# Designing a minibinder for a Cthe_2314 family HEPN domain protein

The target is a Cthe_2314 family HEPN domain-containing protein from Staphylococcaceae, possibly just one domain of it.

Target sequence: MLVNRMNLLMRNYAYTMFYYNQYIPDEVWHKSPGSIGQSVELFPNFNDEDYTKHFNFNYFSEYFFLQGFSIFELLGQLIVNLYDIKLNEDYISFHKAVNKLKSKNKTKFYELDMVRKSNEFKMASRHRNYITHNQHPQFISSGITKDGSGMVAVGIGEYTPSIKVKEIMDGMLICLEKIIEILNDKKIKLKYIRIICFV

Starting binder, 79 residues: MKKYSKLYVYFYEEDIVLVEFIDENGKSAGLSYEVPLKDAVKFIVDKAKEQGKDLTPEEVKNKIKSMQESGDDYIFELN

Modelled complex:
């Protein structure tokens, strides 16, 4: 199960990198005024190909994050099984499994807690939340905001450039590797882990 | 729209509460928020209300205070 999930994750990473490595000039993502006098120009450095590269990069990177967090949940189930943790509820999560591990193995708890409190994990978690929020019409990503007074502000929304997304993707892979190494009292197959580390 | 049946809550740091969303099938979707303690009551009340659950600010505040004293986690049932 874990090995197959890691293989699918790395397939999505490879597709994302295929478009990333062609270069997406999105570090400057808006210009005001635009080149032809418009009030705002989005992605002013894109040529026609760059729109497709950008779309495909975003598509595969979103799936990569969703699969990555599904693997964290599987690692939560592994923790419960490895350390014989009894839960009173029908559900398991990575965070809950780590929290309940403290009474069973304090050393492993602190090692895992350090990973989930790392900047890499926090940035991946925040980006995962952002993907979910893009389905909600009140998100600031549209450049439309309301304050507590009922005022509506329209401005330039937030954007995460492809280079930053790649950094967050790599950080999530580092977190996955570290967790698997911490839990590797059972000799989890390292072939796929080595592939992740080599990239 | 995604429905959530539970909010799993614990102190991530002394002044930060982590709130994790659990779906109707008892699965975590990996959706979790680091919420400053000063904002935690409002955040939990608002998120519960989005799911049709009327938690009072006082009951949420009392639970968070109990969690802070005990070090325990807690689950708010949303239905």
């Amino acid at each position: 199960m874990l090995v197959n999930r890691m293989n699918l994750l790395m397939r999505n990473y490879a597709y994302t990198m295929f478009y990333y490595n062609q270069y997406i000039p999105d570090e400057v993502w808006h210009k005001s005024p635009g080149s032809i006098g418009q009030s705002v120009e989005l992605f002013p450095n894109f040529n026609d190909e760059d729109y497709t590269k950008h779309f495909n990069f975003n598509y595969f990177s979103e799936y990569f994050f969703l699969q990555g967090f599904s693997i964290f949940e599987l690692l939560g189930q592994l923790i419960v099984n490895l350390y014989d943790i009894k839960l009173n509820e029908d559900y398991i999560s990575f965070h809950k499994a780590v929290n309940k591990l403290k009474s069973k193995n304090k050393t492993k708890f602190y090692e895992l807690d350090m990973v989930r409190k790392s900047n890499e994990f926090k940035m991946a978690s925040r980006h995962r939340n952002y993907i979910t929020h893009n389905q909600h019409p009140q998100f600031i990503s549209s450049g439309i905001t309301k304050d507590g007074s009922g005022m509506v502000a329209v401005g330039i929304g937030e954007y995460t450039p492809s280079i930053k997304v790649k950094e967050i993707m790599d950080g999530m892979l580092i977190c996955l590797e570290k967790i698997i190494e911490i839990l590797n009292d059972k000799k989890i197959k390292l072939k796929y882990i080595r592939i992740i580390c080599f990239v | 729209m995604k429905k959530y049946s539970k909010l799993y809550v614990y102190f991530y740091e002394e002044d930060i509460v982590l709130v994790e969303f659990i779906d109707e099938n008892g699965k975590s979707a990996g959706l979790s928020y680091e919420v400053p303690l000063k904002d935690a009551v409002k955040f939990i009340v608002d998120k519960a209300k989005e799911q049709g659950k009327d938690l009072t600010p006082e009951e949420v505040k009392n639970k968070i205070k109990s969690m802070q004293e005990s070090g325990d986690d807690y689950i708010f049932e949303l239905n």

The target's site combines a loop, Glu89 to Ser93, with helical surfaces that include His95, Asn99, Arg116 and Asn129. The binder meets it mainly with four strands. All structures and binding effects here come from computation, not measurement.

Every mutation is in the binder. Each variant is built from and compared with the working design, the best so far.

## Leucine 18 to alanine, isoleucine 22 to serine, tyrosine 33 to histidine, glutamate 34 to aspartate

Where does this variant stand relative to the starting design in predicted binding?

Result: Behind it. The original strand residues touch the target's His95, Tyr91, Asn129, His133 and Lys122. Every replacement is smaller and may fall short, but the variant has no reliable modelled pose, and no single mutation can be blamed.

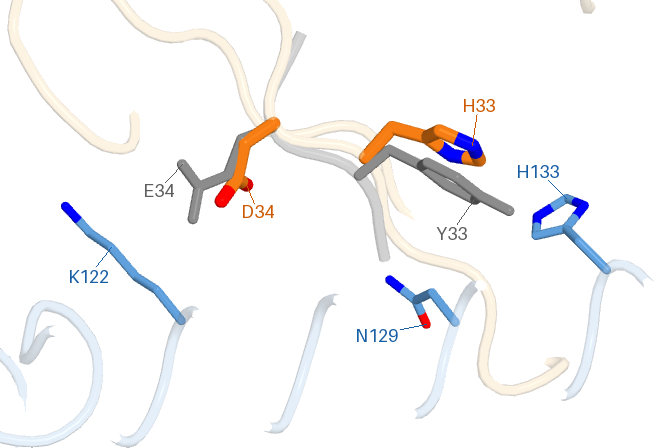
Tyrosine 33 to histidine and glutamate 34 to aspartate near target Lys122, Asn129 and His133, with old side chains gray, new ones orange and target residues blue. In every panel, a dashed line is a polar contact in that particular model; the description keeps to bonds found in a majority of the models.

## Glutamate 34 to tryptophan

True or false: this mutation is predicted to cost the binder some binding.

Result: True, and the predicted loss is large. Glu34, on the third strand, rests against the target's Lys122. Tryptophan adds bulk and removes a negative charge beside that lysine. Either could matter, but no dependable pose emerges to tell.

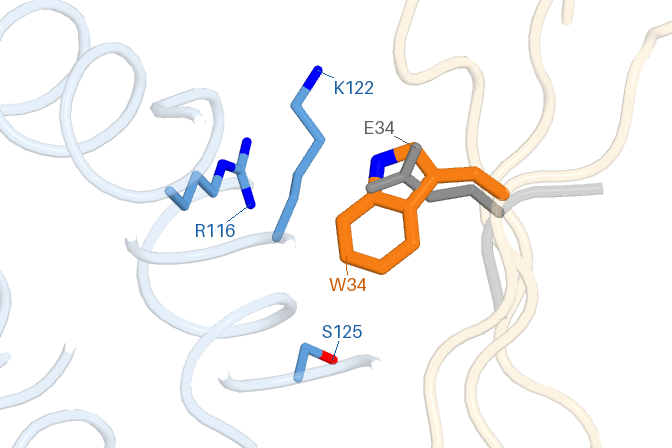
Glutamate 34 to tryptophan, with target Arg116, Lys122 and Ser125.

## Tyrosine 10 to phenylalanine

Is the phenylalanine variant predicted to bind more strongly?

Result: Yes, much more strongly. Tyr10, on the first strand, lies against the target's His95, Asn99 and Arg116, hydrogen bonding to the histidine and arginine. Phenylalanine gives up those bonds but keeps the packing, and binder Tyr12 now also leans on Arg116. The ring seems to be what counts, and the hydroxyl may not repay the cost of leaving water. This becomes the working design.

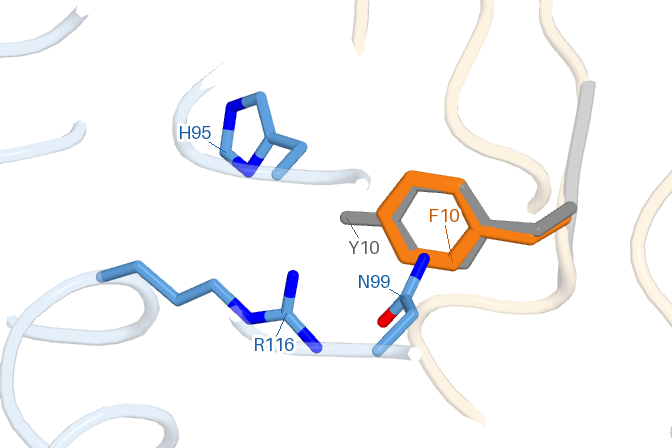
Tyrosine 10 to phenylalanine, with target His95, Asn99 and Arg116.

## Glycine 26 to lysine

Does this mutation strengthen, weaken or preserve computed binding?

Result: It preserves it. Gly26, in a loop, only grazes the target, whereas lysine forms a salt bridge with the target's Asp90. Such bridges often add little when exposed to water, which may apply here. Glycine stays.

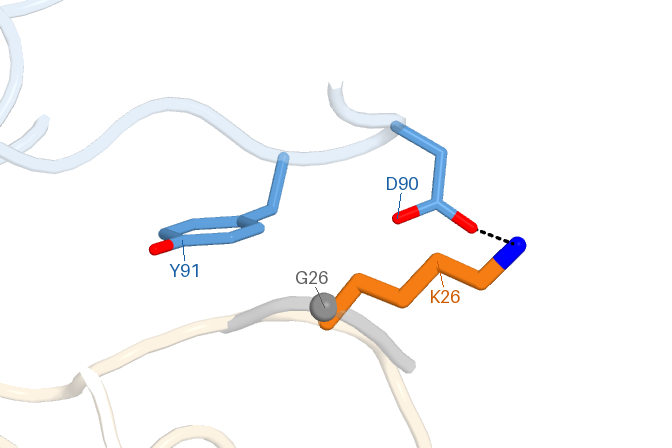
Glycine 26 to lysine, with target Asp90 and Tyr91.

## Phenylalanine 10 to leucine, tyrosine 12 to glutamine, lysine 27 to tyrosine, serine 32 to histidine

How does this variant's predicted binding compare with the working design's?

Result: It falls far behind, with no trustworthy pose. Both rings that lie against the target's Arg116 are gone, and bulky histidine replaces a serine that hydrogen bonds to the target's Ser125. Any of these could contribute.

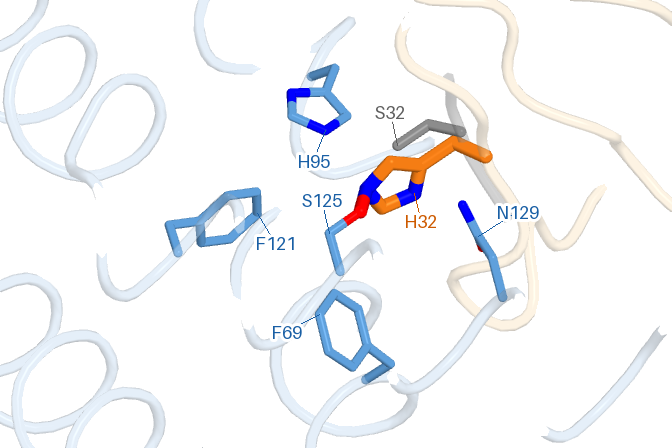
Serine 32 to histidine, with target His95, Ser125 and Asn129.

## Tyrosine 8 to leucine, leucine 31 to asparagine, serine 32 to threonine, isoleucine 75 to leucine

True or false: these mutations reduce modelled binding.

Result: True, by a wide margin. Leu8 still touches the target's Tyr91 but loses His95, Lys96 and the hydrogen bond to Asn99. Asn31 hardly reaches the target's Asn129, where leucine fitted closely. Thr32 and Leu75 keep their predecessors' contacts, so suspicion falls on positions 8 and 31, though neither is isolated here.

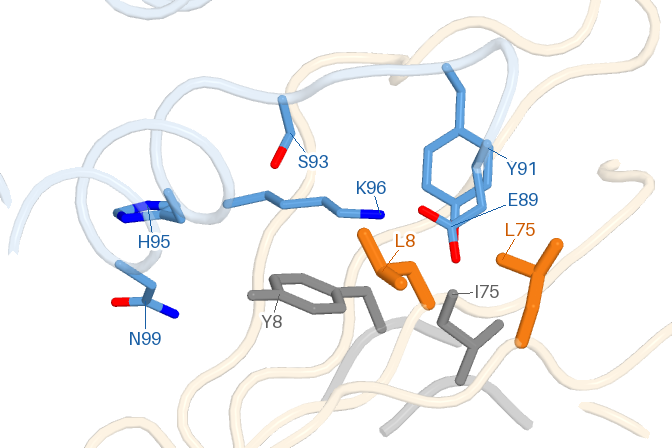
Tyrosine 8 to leucine and isoleucine 75 to leucine, with target Tyr91, His95, Lys96 and Asn99.

## Lysine 27 to tyrosine

Is this mutation alone expected to tighten binding?

Result: No, predicted binding is comparable. In this loop, lysine brushes the target's Glu73, and tyrosine merely brushes its Gln77. The mutation therefore probably does not explain the earlier loss in combination. Lysine stays.

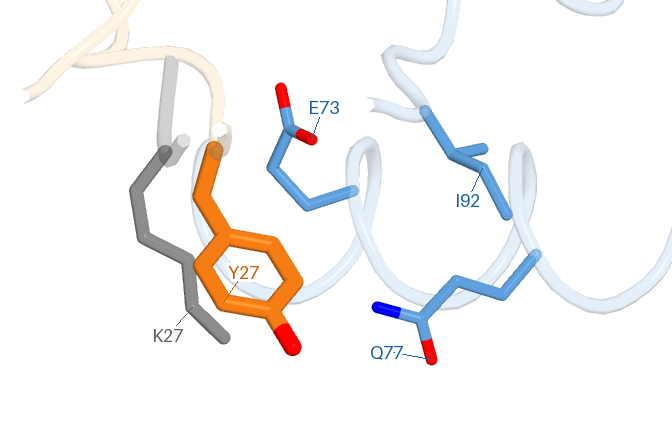
Lysine 27 to tyrosine, with target Glu73, Gln77 and Ile92.

## Isoleucine 75 to lysine

What is your best estimate of this mutation's effect on binding?

Result: It greatly weakens predicted binding. Ile75, on the fourth strand, sits against the target's Tyr91. Lysine trades that for a salt bridge with the target's Glu89, and the binder shifts, with its Tyr8 and Phe10 losing their side-chain contacts with the target's Asn99. The new charge pair apparently cannot make up for the disturbed fit.

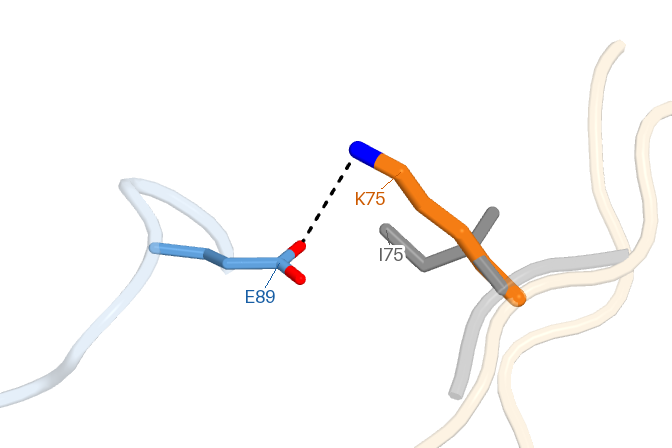
Isoleucine 75 to lysine, with target Glu89 and the old binder laid onto the new pose.

## Lysine 27 to aspartate

Where does this charge reversal stand in predicted binding?

Result: Level with the working design, which is kept. Aspartate makes no lasting contact with the target, and lysine made little. Position 27 appears too peripheral for its charge to matter.

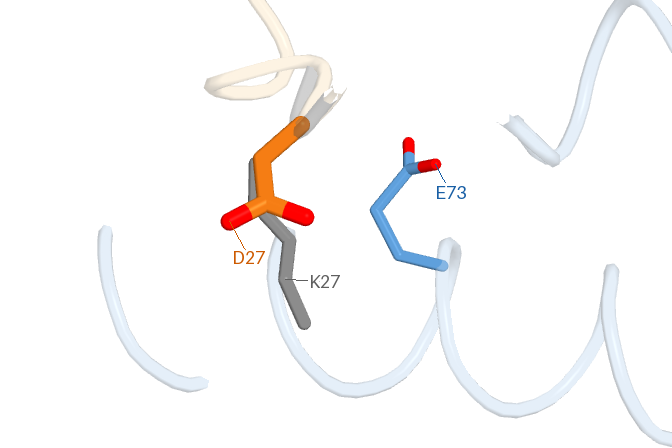
Lysine 27 to aspartate, with target Glu73.

## Tyrosine 8 to histidine

True or false: this smaller ring costs predicted binding.

Result: True, predicted binding drops. On the first strand, histidine still meets the target's His95 and Lys96 but loses Tyr91 and the hydrogen bond to Asn99. Binder Asp73 also loses its salt bridge with the target's Lys100. Tyrosine's reach seems to matter.

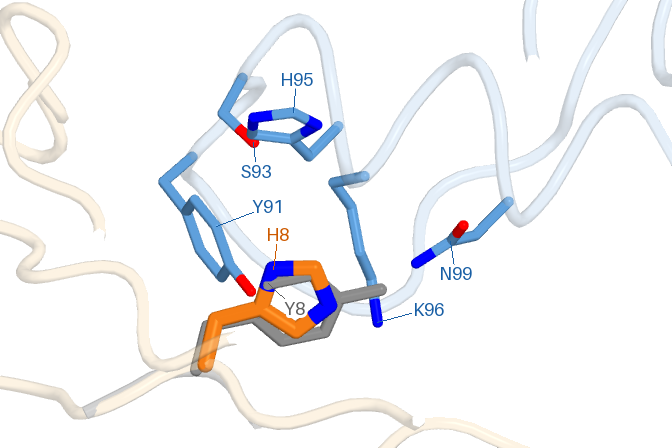
Tyrosine 8 to histidine, with target Tyr91, His95, Lys96 and Asn99.

## Glutamate 20 to aspartate

Is the aspartate variant predicted to bind more strongly?

Result: Yes, it appears to. This second-strand residue keeps its hydrogen bond to the target's Ser93 while withdrawing from His95. The binder's loop gains hydrogen bonds, Gly26 with the backbone of the target's Ile92 and Ser28 with its Glu73, although some polar contacts elsewhere lapse. The shorter acid may let that loop settle closer in this design. Asp20 joins the working design.

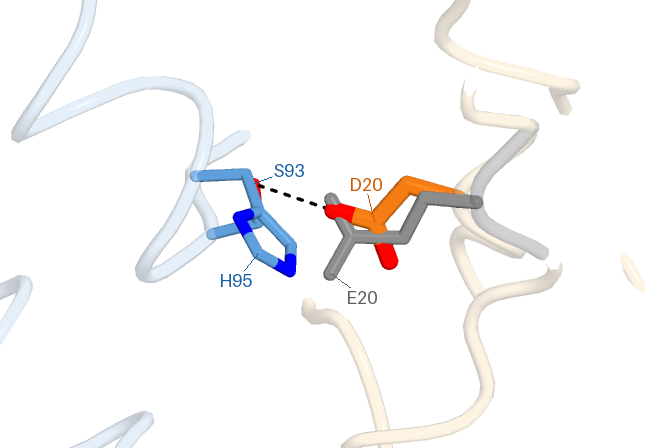
Glutamate 20 to aspartate, with target Ser93 and His95.

## Leucine 18 to isoleucine, serine 28 to asparagine, glycine 30 to tryptophan, tyrosine 33 to arginine

Do these mutations strengthen, weaken or preserve modelled binding?

Result: They weaken it sharply, leaving the pose uncertain. Ser28 nestles against the target's Glu73 and Ser93, and Gly30 lies near its Phe69, so larger residues may crowd the interface. Tyr33's hydrogen bond to the target's His133 and Leu18's fit against its His95 are also at stake. The causes cannot be separated.

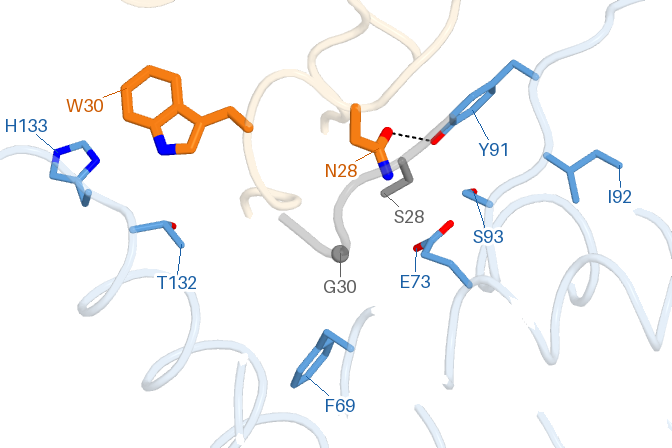
Serine 28 to asparagine and glycine 30 to tryptophan, with target Phe69, Glu73 and Ser93.

## Methionine 1 to glutamine, glycine 26 to asparagine, alanine 29 to proline, isoleucine 75 to threonine

Where does this variant stand in computed binding?

Result: Ahead, and all four mutations enter the working design. Asn26 exchanges glycine's backbone bond for a hydrogen bond to the target's Asp90 and contact with its Tyr91. Thr75 stays against Tyr91 and adds hydrogen bonds to it and the target's Glu89. Pro29 retains a backbone bond to the target's Arg128 and may stiffen the loop, while position 1 makes no steady contact. The new polar contacts plausibly help, but the credit belongs to the group.

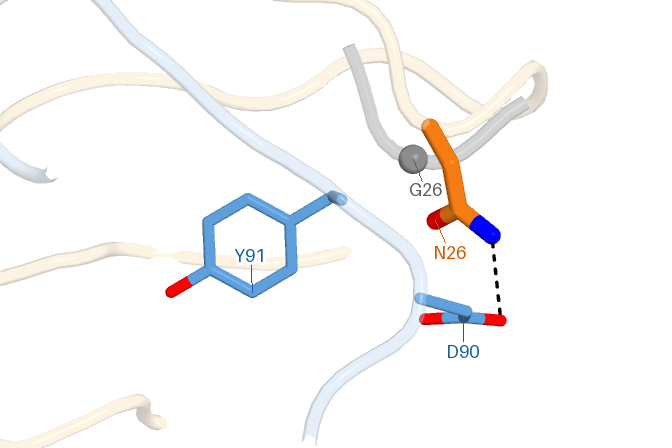
Glycine 26 to asparagine, with target Asp90 and Tyr91.

## Tyrosine 8 to valine

True or false: valine lowers predicted binding.

Result: True, and severely. Valine touches only the target's Tyr91, losing Lys96 and Asn99. Leucine, histidine and valine all forfeit the Asn99 hydrogen bond, suggesting that this position needs tyrosine's length and hydroxyl.

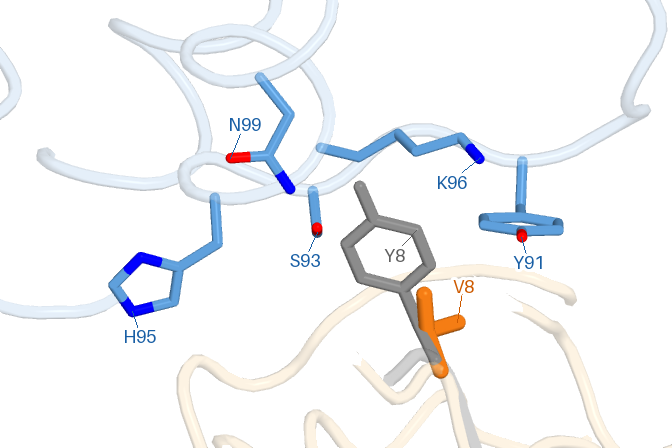
Tyrosine 8 to valine, with target Tyr91, Lys96 and Asn99.

## Aspartate 20 to glutamate

Is this reversion predicted to bind more strongly?

Result: No, it appears comparable, and aspartate stays. Both acids hydrogen bond to the target's Ser93. Aspartate's earlier advantage may depend on the neighbouring loop, which has since changed, but the contacts do not settle this.

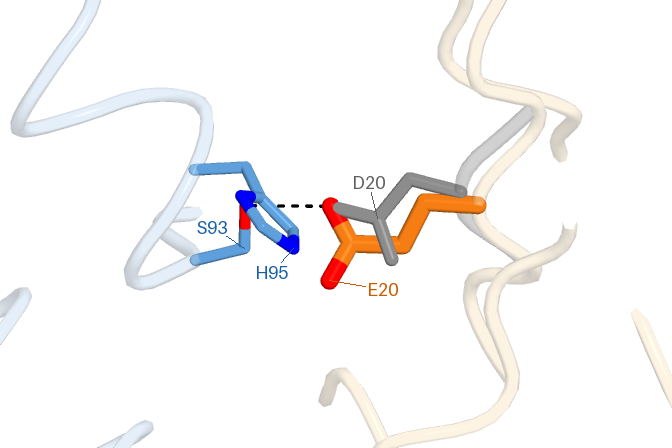
Aspartate 20 to glutamate, with target Ser93 and His95.

## Isoleucine 22 to leucine, serine 28 to tryptophan, leucine 31 to tyrosine, threonine 75 to valine

What effect would you estimate for these mutations?

Result: Predicted binding is far weaker, and no convincing pose is found. Large rings replace residues that fit against the target's Ser93, Asn129 and Thr132. Valine cannot make threonine's hydrogen bonds, and Leu22 reshapes a contact with the target's Tyr91. Crowding is plausible but unproven.

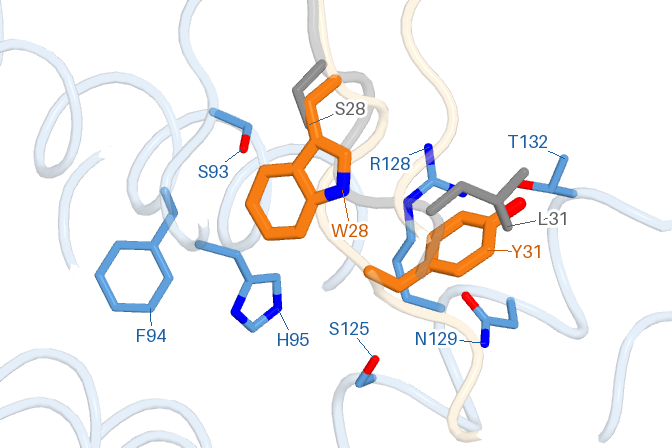
Serine 28 to tryptophan and leucine 31 to tyrosine, laid onto the earlier design's pose, with target Ser93, Asn129 and Thr132.

## What this target wants from a binder

The best design carries Gln1, Phe10, Asp20, Asn26, Pro29 and Thr75. It has a confidently modelled interface and is predicted to bind far better than the start.

Final binder: QKKYSKLYVFFYEEDIVLVDFIDENNKSPGLSYEVPLKDAVKFIVDKAKEQGKDLTPEEVKNKIKSMQESGDDYTFELN

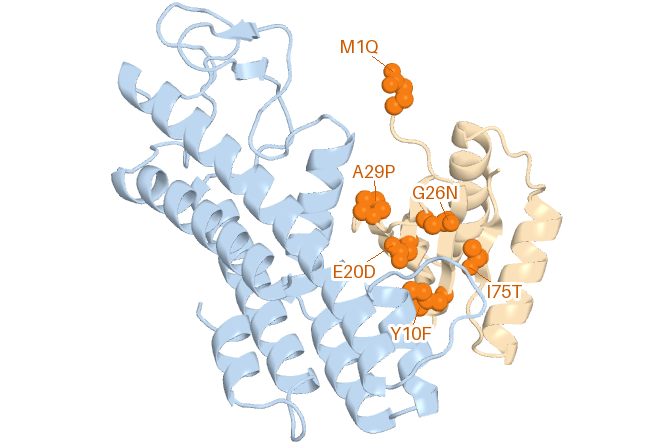
The final complex, with the target pale blue, the binder pale orange and side chains that differ from the start as orange spheres.

The predictions favor aromatic residues on the binder's first strand: tyrosine at 8, reaching the target's Asn99, and phenylalanine at 10, against its His95 and Arg116. They also favor keeping Glu34 beside the target's Lys122. Either acid at 20 serves the target's Ser93, and position 27 tolerates varied side chains.

Evidence from combined mutations is less certain. It favors small polar residues at 26 and 75, facing the target's Glu89 to Tyr91, and retaining the binder's hydrophobic Leu18, Ile22 and Leu31 and aromatic Tyr12 and Tyr33.

The predictions argue against shortening residue 8, placing tryptophan at 34, trading the packing at 75 for a salt bridge and, more tentatively, adding bulk at 28 or 30 to 32.